# Mutating a nanobody against a transcriptional regulator

The starting design was a nanobody modelled against a transcriptional regulator, possibly just one domain of it.

Target sequence: MAGFEQRNFNNILHQIIKKSLFTERQVEIILNHKNLVEIEFGISKGAYFRQVSQSRNKLIGLYYSIILFRGLGVILPDDMDVISRLSEQISVIQDSDVFPEREEQIIDVMDKAIRQIVGM

Starting nanobody: QVQLVESGGGLVQAGASLRLSCAASGSISVDSTLQLGWYRQAPGKQRELVAAILVYFNITNYADSVKGRFTISRDRAKNMVYLQMNSLKPEDTAVYYCNFKYLRGGRLEESWGQGTQVTVSS

Backbone model:
């Protein structure tokens, strides 16, 4: 129900972003450009589209990395299932105020699942 | 469309126990949904979360007012969700609703039951 419109990321999303390859600004640019949120950045159109280009290049790199490690057998089909289920749970947590005190437990479960499929 | 039917409510004395049941029918199971929950609404108050399960994380949350007294659980074979309510207090008086949250066509959707009345007399 509630989306990303006109509000900051919740604490769980902030922690996920910190563990990702993206900055918070890059995430905001991607979401805004894809019309998933409406954000005013207070910058010129030229500066906005330069940030879009930088964010797009990073996103393209992510897709190529997935293709690479899928093709080399590092990421297995079952690993993609785990990633999908984790992503679906995050969408429910973002949409509802479940219990803020559970944020650390949620992140711990995610970390353990990711470390297990990475296996290194 | 998912249909949810609650049962097990009633009038009991303070200190008693009740077990609420929620039967789910349709195309969704208690293991493939994203969140299972019980909510309650007392007269003149807003609906509040009582207990929930984040299914894939296997994390159970409880409202502070019911911790240690209520237990949410599920039965995969019967496609049922339960709320065991022990040491009931008059302040637990409310209509209790079962809630499922799931993805359908990539969209987050939810279903609610009709509710079952729980009344706890002093």
């Amino acid at each position: 129900m509630a989306g990303f419109e006109q509000r900051n990321f919740n604490n769980i999303l902030h922690q996920i972003i910190k563990k990702s390859l993206f900055t918070e600004r890059q995430v905001e640019i991607i979401l805004n450009h894809k019309n998933l949120v409406e954000i005013e950045f207070g910058i010129s159109k030229g500066a906005y589209f330069r940030q879009v280009s930088q964010s797009r290049n990073k996103l393209i790199g992510l897709y190529y990395s997935i293709i690479l490690f899928r093709g080399l057998g590092v990421i297995l089909p079952d690993d993609m299932d785990v990633i999908s289920r984790l992503s679906e749970q995050i969408s429910v947590i973002q949409d509802s105020d479940v219990f803020p005190e559970r944020e650390e437990q949620i992140i711990d479960v995610m970390d353990k699942a990711i470390r297990q499929i990475v296996g290194m | 469309q998912v249909q949810l039917v609650e049962s097990g409510g009633g009038l009991v004395q303070a200190g008693a126990s009740l077990r609420l049941s929620c039967a789910a029918s349709g195309s969704i199971s208690v293991d493939s949904t994203l969140q299972l929950g019980w909510y309650r609404q007392a007269p003149g108050k807003q609906r509040e979360l009582v207990a929930a399960i984040l299914v894939y994380f296997n994390i159970t949350n409880y409202a502070d007012s019911v911790k240690g007294r209520f237990t949410i659980s599920r039965d995969r074979a019967k496609n049922m969700v339960y709320l065991q309510m022990n040491s009931l207090k008059p302040e637990d008086t409310a209509v209790y609703y079962c809630n499922f949250k799931y993805l359908r066509g990539g969209r987050l959707e939810e279903s609610w039951g009709q509710g079952t009345q729980v009344t706890v007399s002093s």

All structures and binding effects described here were computed, not measured in experiments. Numbering runs sequentially along each chain, without an antibody scheme, and residues belong to the nanobody unless labelled as the target's.

The nanobody sat across two target helices and the loop between them. Its second binding loop, CDR2, made much of the contact: Leu54, Tyr56, Phe57 and Ile59 covered a patch including target Leu86, Gln89, Ile93, Ile106 and Val109. Leu34 and Gln35 in CDR1 met target Val92, while Leu103 and Leu108 in CDR3 reached target Glu88 and Asp95, respectively.

1. Lys101 to Gln, in CDR3, was predicted to bind worse. The lysine had only grazed target Ser96, and the variant could not be placed with confidence. So slight a contact does not explain the loss.

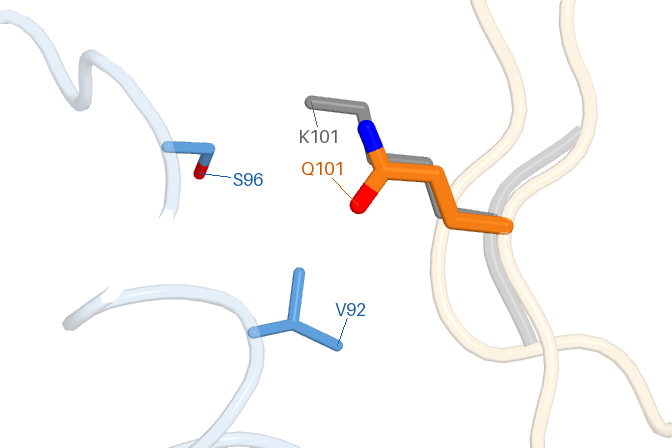
Lys101 to Gln near target Val92 and Ser96, with the old side chain gray, the new one orange and target residues blue. Dashes in these pictures mark polar contacts in a single prediction; only those that persist from model to model count as bonds in the text.

2. Leu54 to Asn weakened the modelled interaction. Leucine had rested against target Ile93 and Ile106, whereas asparagine hydrogen-bonded to target Gln89. Leu34 and Asn61 also lost hydrogen bonds. One polar contact was probably poor compensation for uncovering two hydrophobic side chains.

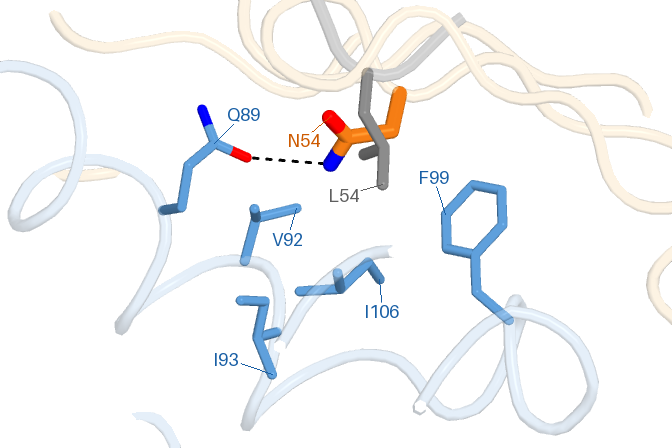
Leu54 to Asn with target Gln89, Ile93 and Ile106.

3. Leu103 to Ile left predicted binding about the same, and the starting design was kept. Both isomers lay against target Glu88, suggesting that this contact was insensitive to where the side chain branched.

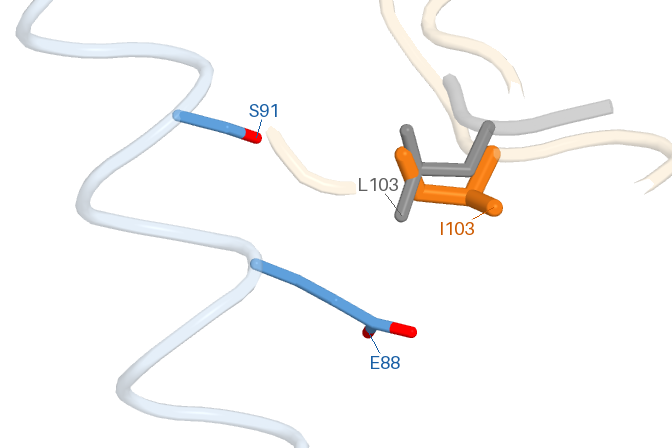
Leu103 to Ile beside target Glu88 and Ser91.

4. Tyr56 to Trp made little difference to the calculation and was not kept. The larger ring covered the same target residues, Arg85, Leu86 and Gln89. A backbone hydrogen bond to target Gln89 disappeared, while Asn61 gained a hydrogen bond to target Glu101.

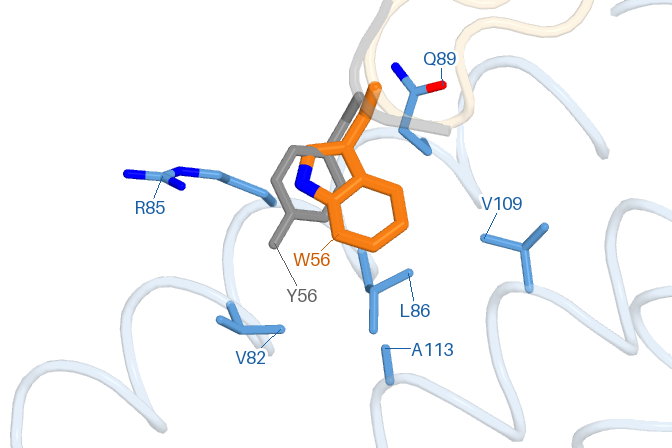
Tyr56 to Trp with target Arg85, Leu86 and Gln89.

5. Leu108 to Ile was neither favored nor disfavored, so leucine stayed. Isoleucine still touched target Val92 but exchanged target Asp95 for Ser91, apparently an even trade for a nonpolar side chain.

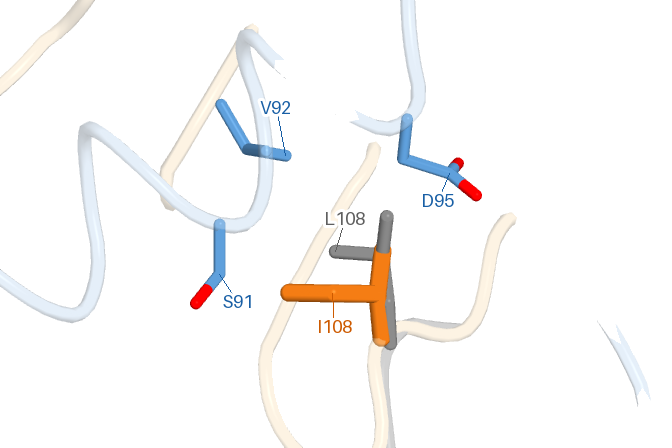
Leu108 to Ile near target Ser91, Val92 and Asp95.

6. Leu34 to Tyr was disfavored by the calculation. Tyrosine stayed against target Val92 and hydrogen-bonded to target Ser96, but gave up the contact with target Glu88 and the backbone hydrogen bond to target Gln89. Gln35 and Leu54 lost packing too, so the ring may have displaced its neighbors.

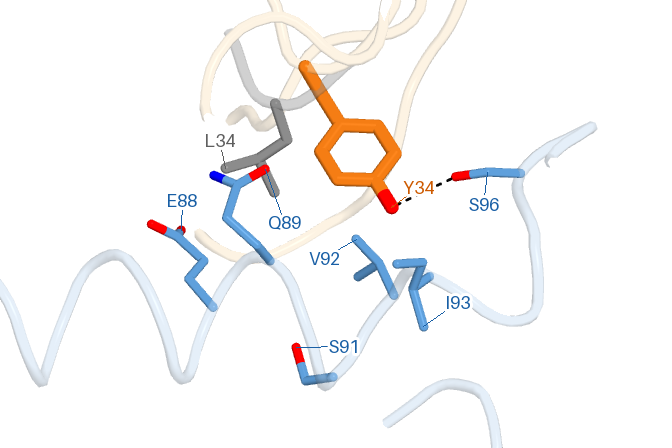
Leu34 to Tyr among target Glu88, Gln89, Val92 and Ser96.

7. Leu54 to Phe, Tyr56 to Arg, Phe57 to Leu and Ile59 to Pro together were predicted to bind far worse. The original residues had covered the hydrophobic patch, and their replacements gave no reliable pose. Arginine near target Arg85 or proline's constrained backbone could have contributed, but neither was tested alone.

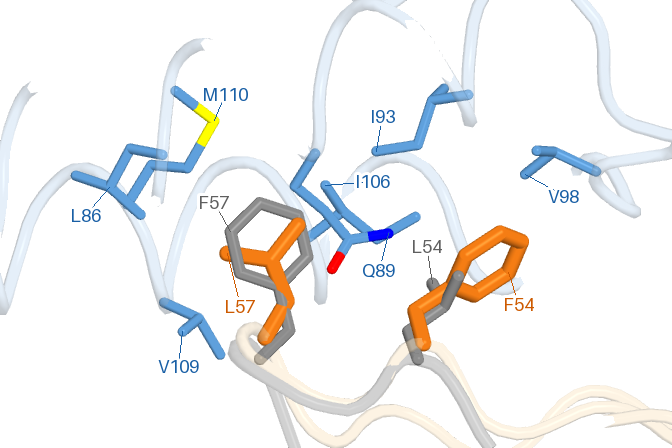
Phe57 to Leu and Leu54 to Phe with target Leu86, Ile93, Ile106 and Val109.

8. With Phe57 to Tyr, Thr60 to Asp, Leu103 to Tyr and Leu108 to His, the modelled interaction got weaker. Tyr103 still met target Glu88, and Tyr57, Asp60 and His108 made hydrogen bonds to target Leu86, Arg102 and Ser91, respectively. However, position 57 lost target Ile93 and its bond to target Gln89, and position 108 left target Val92 and Asp95. The new bonds apparently did not cover these losses.

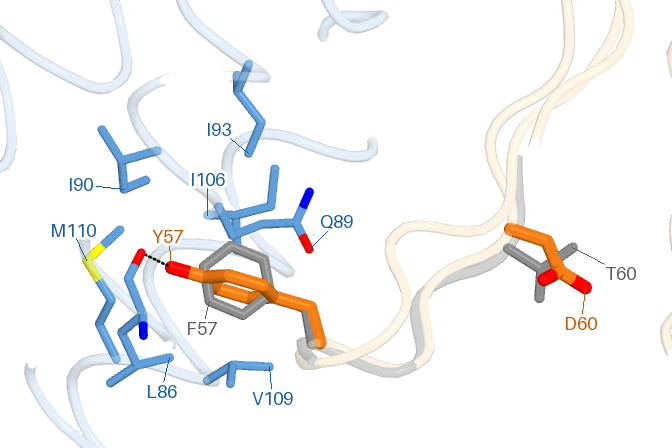
Phe57 to Tyr and Thr60 to Asp with target Leu86, Gln89, Ile106 and Met110.

9. Asn61 to Met, in CDR2, was predicted to bind about as well and was not adopted. Methionine remained against target Phe99 and Arg102 but lost the hydrogen bond to the latter. New contacts from Tyr39 and Leu49 to target Asp97 may have offset that.

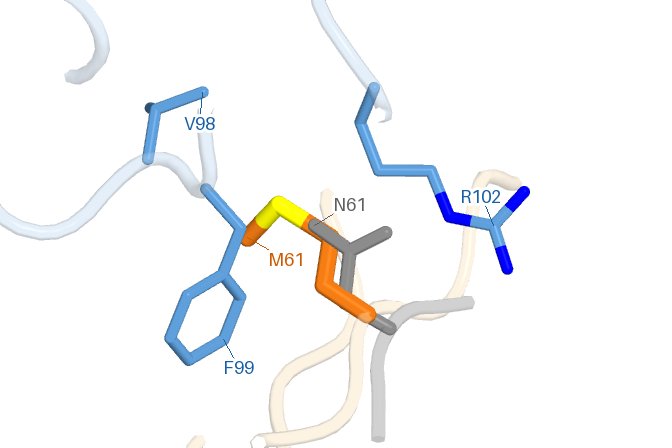
Asn61 to Met beside target Val98, Phe99 and Arg102.

10. Phe57 to Lys was strongly disfavored. The ring had nestled among target Leu86, Gln89, Ile93, Ile106 and Val109, while the lysine variant had no dependable placement. Burying a charge in such nonpolar surroundings was probably costly.

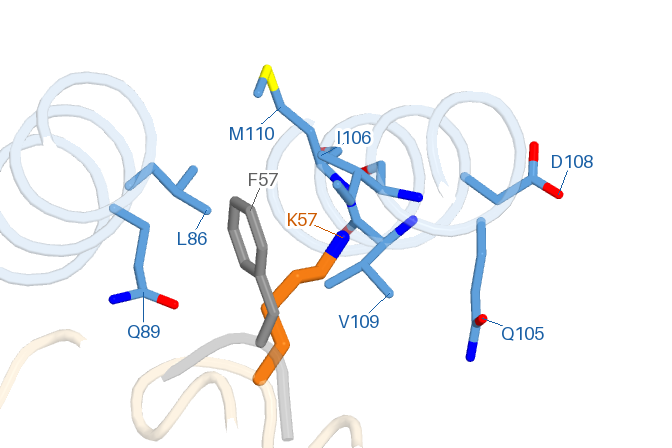
Phe57 to Lys, laid onto the earlier design's pose, with target Leu86, Ile106 and Val109.

11. Phe57 to Ile was predicted to bind better, making this the best design so far. Isoleucine kept contact with target Gln89, Ile106 and Val109, but lost target Leu86 and Ile93 and the backbone hydrogen bond. The contacts alone do not explain the gain, though a compact hydrophobic side chain may have fitted more comfortably.

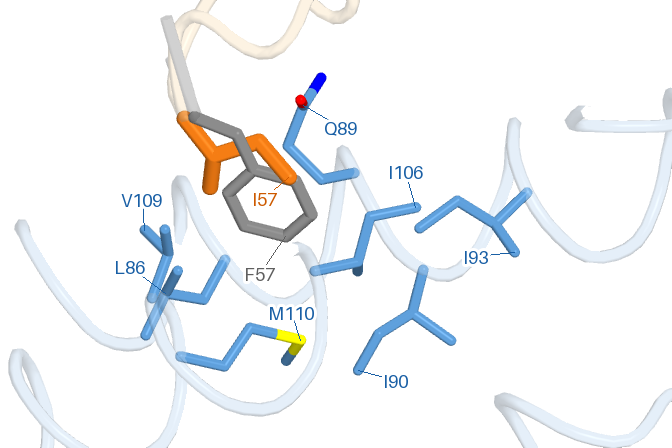
Phe57 to Ile among target Leu86, Gln89, Ile93, Ile106 and Val109.

12. Asp31 to Thr, Val55 to Ile, Ile57 to Tyr and Ile59 to Pro made the modelled interaction much weaker than that of the Ile57 design. No trustworthy pose emerged. Asp31 and Val55 had only brushed the target, whereas both original isoleucines had pressed on target Ile106 and Val109, making their replacement the likelier, though unproven, cause.

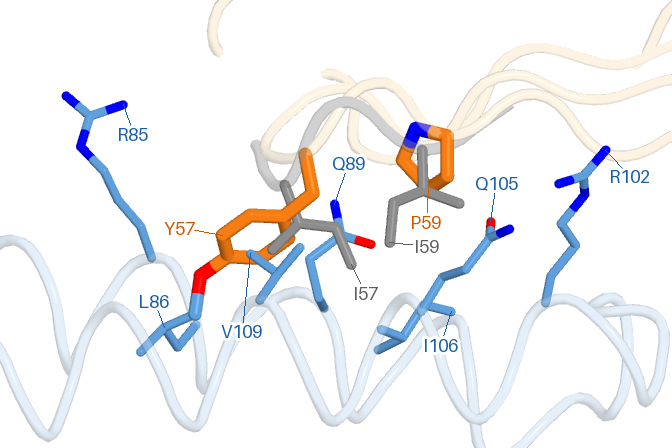
Ile57 to Tyr and Ile59 to Pro with target Arg102, Gln105, Ile106 and Val109.

13. Asp31 to Gln, Leu54 to Ser, Tyr56 to Gly and Leu108 to Trp were heavily disfavored as a set, and the pose was uncertain. Leu54 had covered target Ile93, Val98 and Ile106, and Tyr56 had lain along target Arg85, Leu86 and Gln89. Serine and glycine probably could not fill that space, although the other mutations may have mattered too.

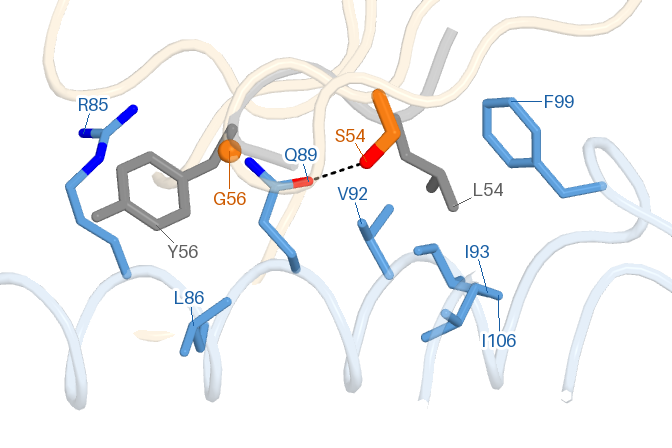
Leu54 to Ser and Tyr56 to Gly with target Arg85, Leu86, Ile93 and Ile106.

14. A variant with Leu34 to Phe, Leu54 to Gly, Tyr56 to Arg and Leu108 to Ala was predicted to bind much worse. It could not be positioned reliably. It cut back leucines that had touched target Ile93 and Val92, enlarged position 34 and put a positive charge where tyrosine had met target Arg85. Any of these could have hurt.

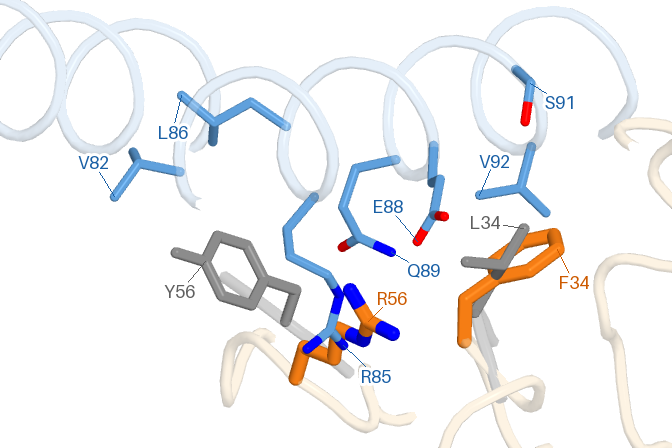
Leu34 to Phe and Tyr56 to Arg, laid onto the earlier design's pose, with target Arg85, Gln89 and Val92.

15. Leu34 to Val, Gln35 to Met, Tyr56 to Phe and Leu108 to Lys strengthened the modelled interaction, and all joined Ile57 in the best design so far. Val34 kept the backbone hydrogen bond to target Gln89 and now leaned on that residue too. Met35 added target Phe99 to the existing Val92 contact, and Phe56 extended to target Val82. Lys108 left target Val92, but formed a salt bridge with target Asp95 and a hydrogen bond to the backbone of target Ser91. Elsewhere, Asp31 and Thr33 gained backbone hydrogen bonds to target Arg85, while Ile57 lost touch with target Gln89. Wider nonpolar coverage and charge pairing plausibly helped, but no single mutation can take the credit.

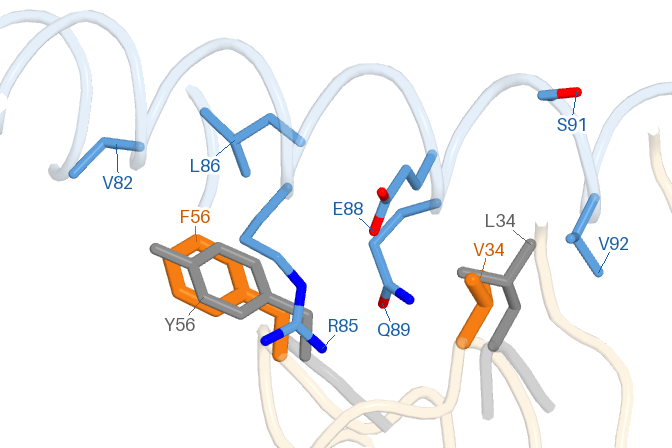
Tyr56 to Phe and Leu34 to Val with target Val82, Arg85, Gln89 and Val92.

16. Met35 to Ser was predicted to bind far worse than the best design so far. Methionine had spanned target Val92 and Phe99, while serine hydrogen-bonded to target Gln89 instead. Asp31 and Thr33 also lost their bonds to target Arg85. Since glutamine had likewise reached target Val92, length probably mattered here.

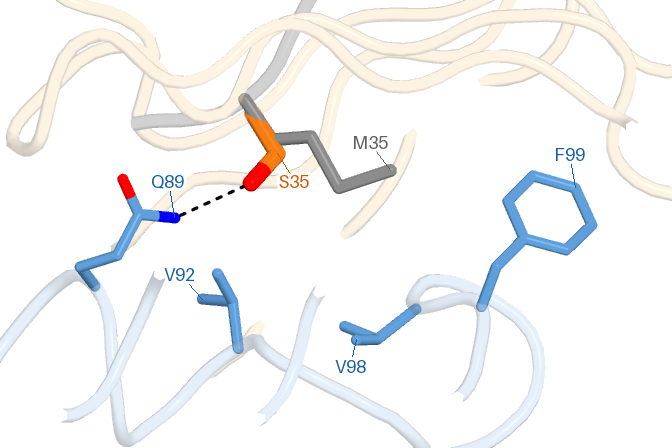
Met35 to Ser near target Gln89, Val92 and Phe99.

17. Val34 to Leu, Phe56 to Tyr, Ile57 to Leu and Lys108 to Leu were disfavored by the calculation. Leu57 gained a backbone hydrogen bond to target Gln89 but lost target Ile106. The other mutations restored starting residues, and the variant lacked the contact with target Val82, the salt bridge to target Asp95 and the bonds to target Arg85. Their separate effects could not be told apart.

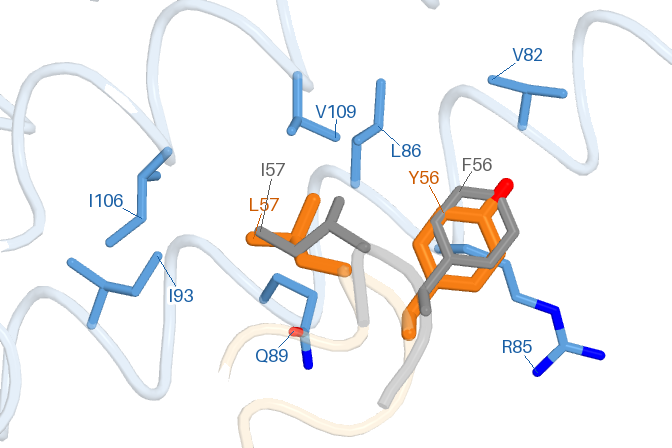
Phe56 to Tyr and Ile57 to Leu with target Val82, Gln89, Ile106 and Val109.

The best design overall was variant 15, carrying Leu34 to Val, Gln35 to Met, Tyr56 to Phe, Phe57 to Ile and Leu108 to Lys. It was predicted to bind far better than the start, with moderate confidence in its modelled interface.

Final nanobody: QVQLVESGGGLVQAGASLRLSCAASGSISVDSTVMLGWYRQAPGKQRELVAAILVFINITNYADSVKGRFTISRDRAKNMVYLQMNSLKPEDTAVYYCNFKYLRGGRKEESWGQGTQVTVSS

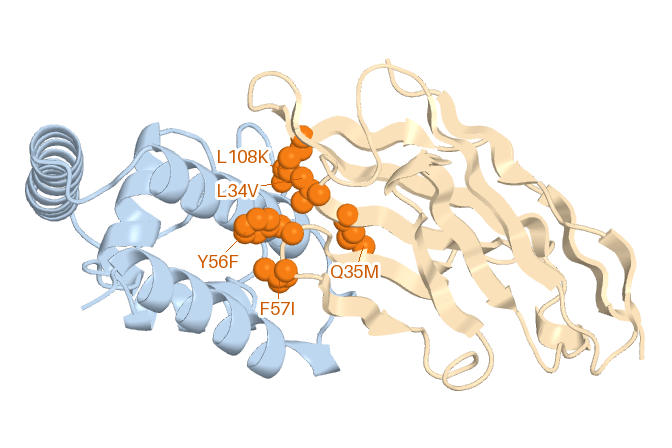
The final complex, with the target pale blue, the nanobody pale orange and side chains that differ from the start as orange spheres.

For this target, the predictions favored a hydrophobic CDR2: leucine at 54 against target Ile93 and Ile106, an aromatic ring at 56 along target Arg85 and Leu86, and isoleucines at 57 and 59 over target Ile106 and Val109. Around that core they favored, in combination, a compact aliphatic residue at 34, a long nonpolar one at 35 reaching target Val92 and Phe99, and lysine at 108 beside target Asp95. Methionine at 61 and isoleucine at 103 were tolerated without predicted gain.

The predictions argued against lysine at 57, a bulky ring at 34, glutamine at 101 and short polar residues at 35 or 54, even when these made new hydrogen bonds. Proline at 59 and arginine or glycine at 56 also looked risky, though they appeared only alongside other mutations.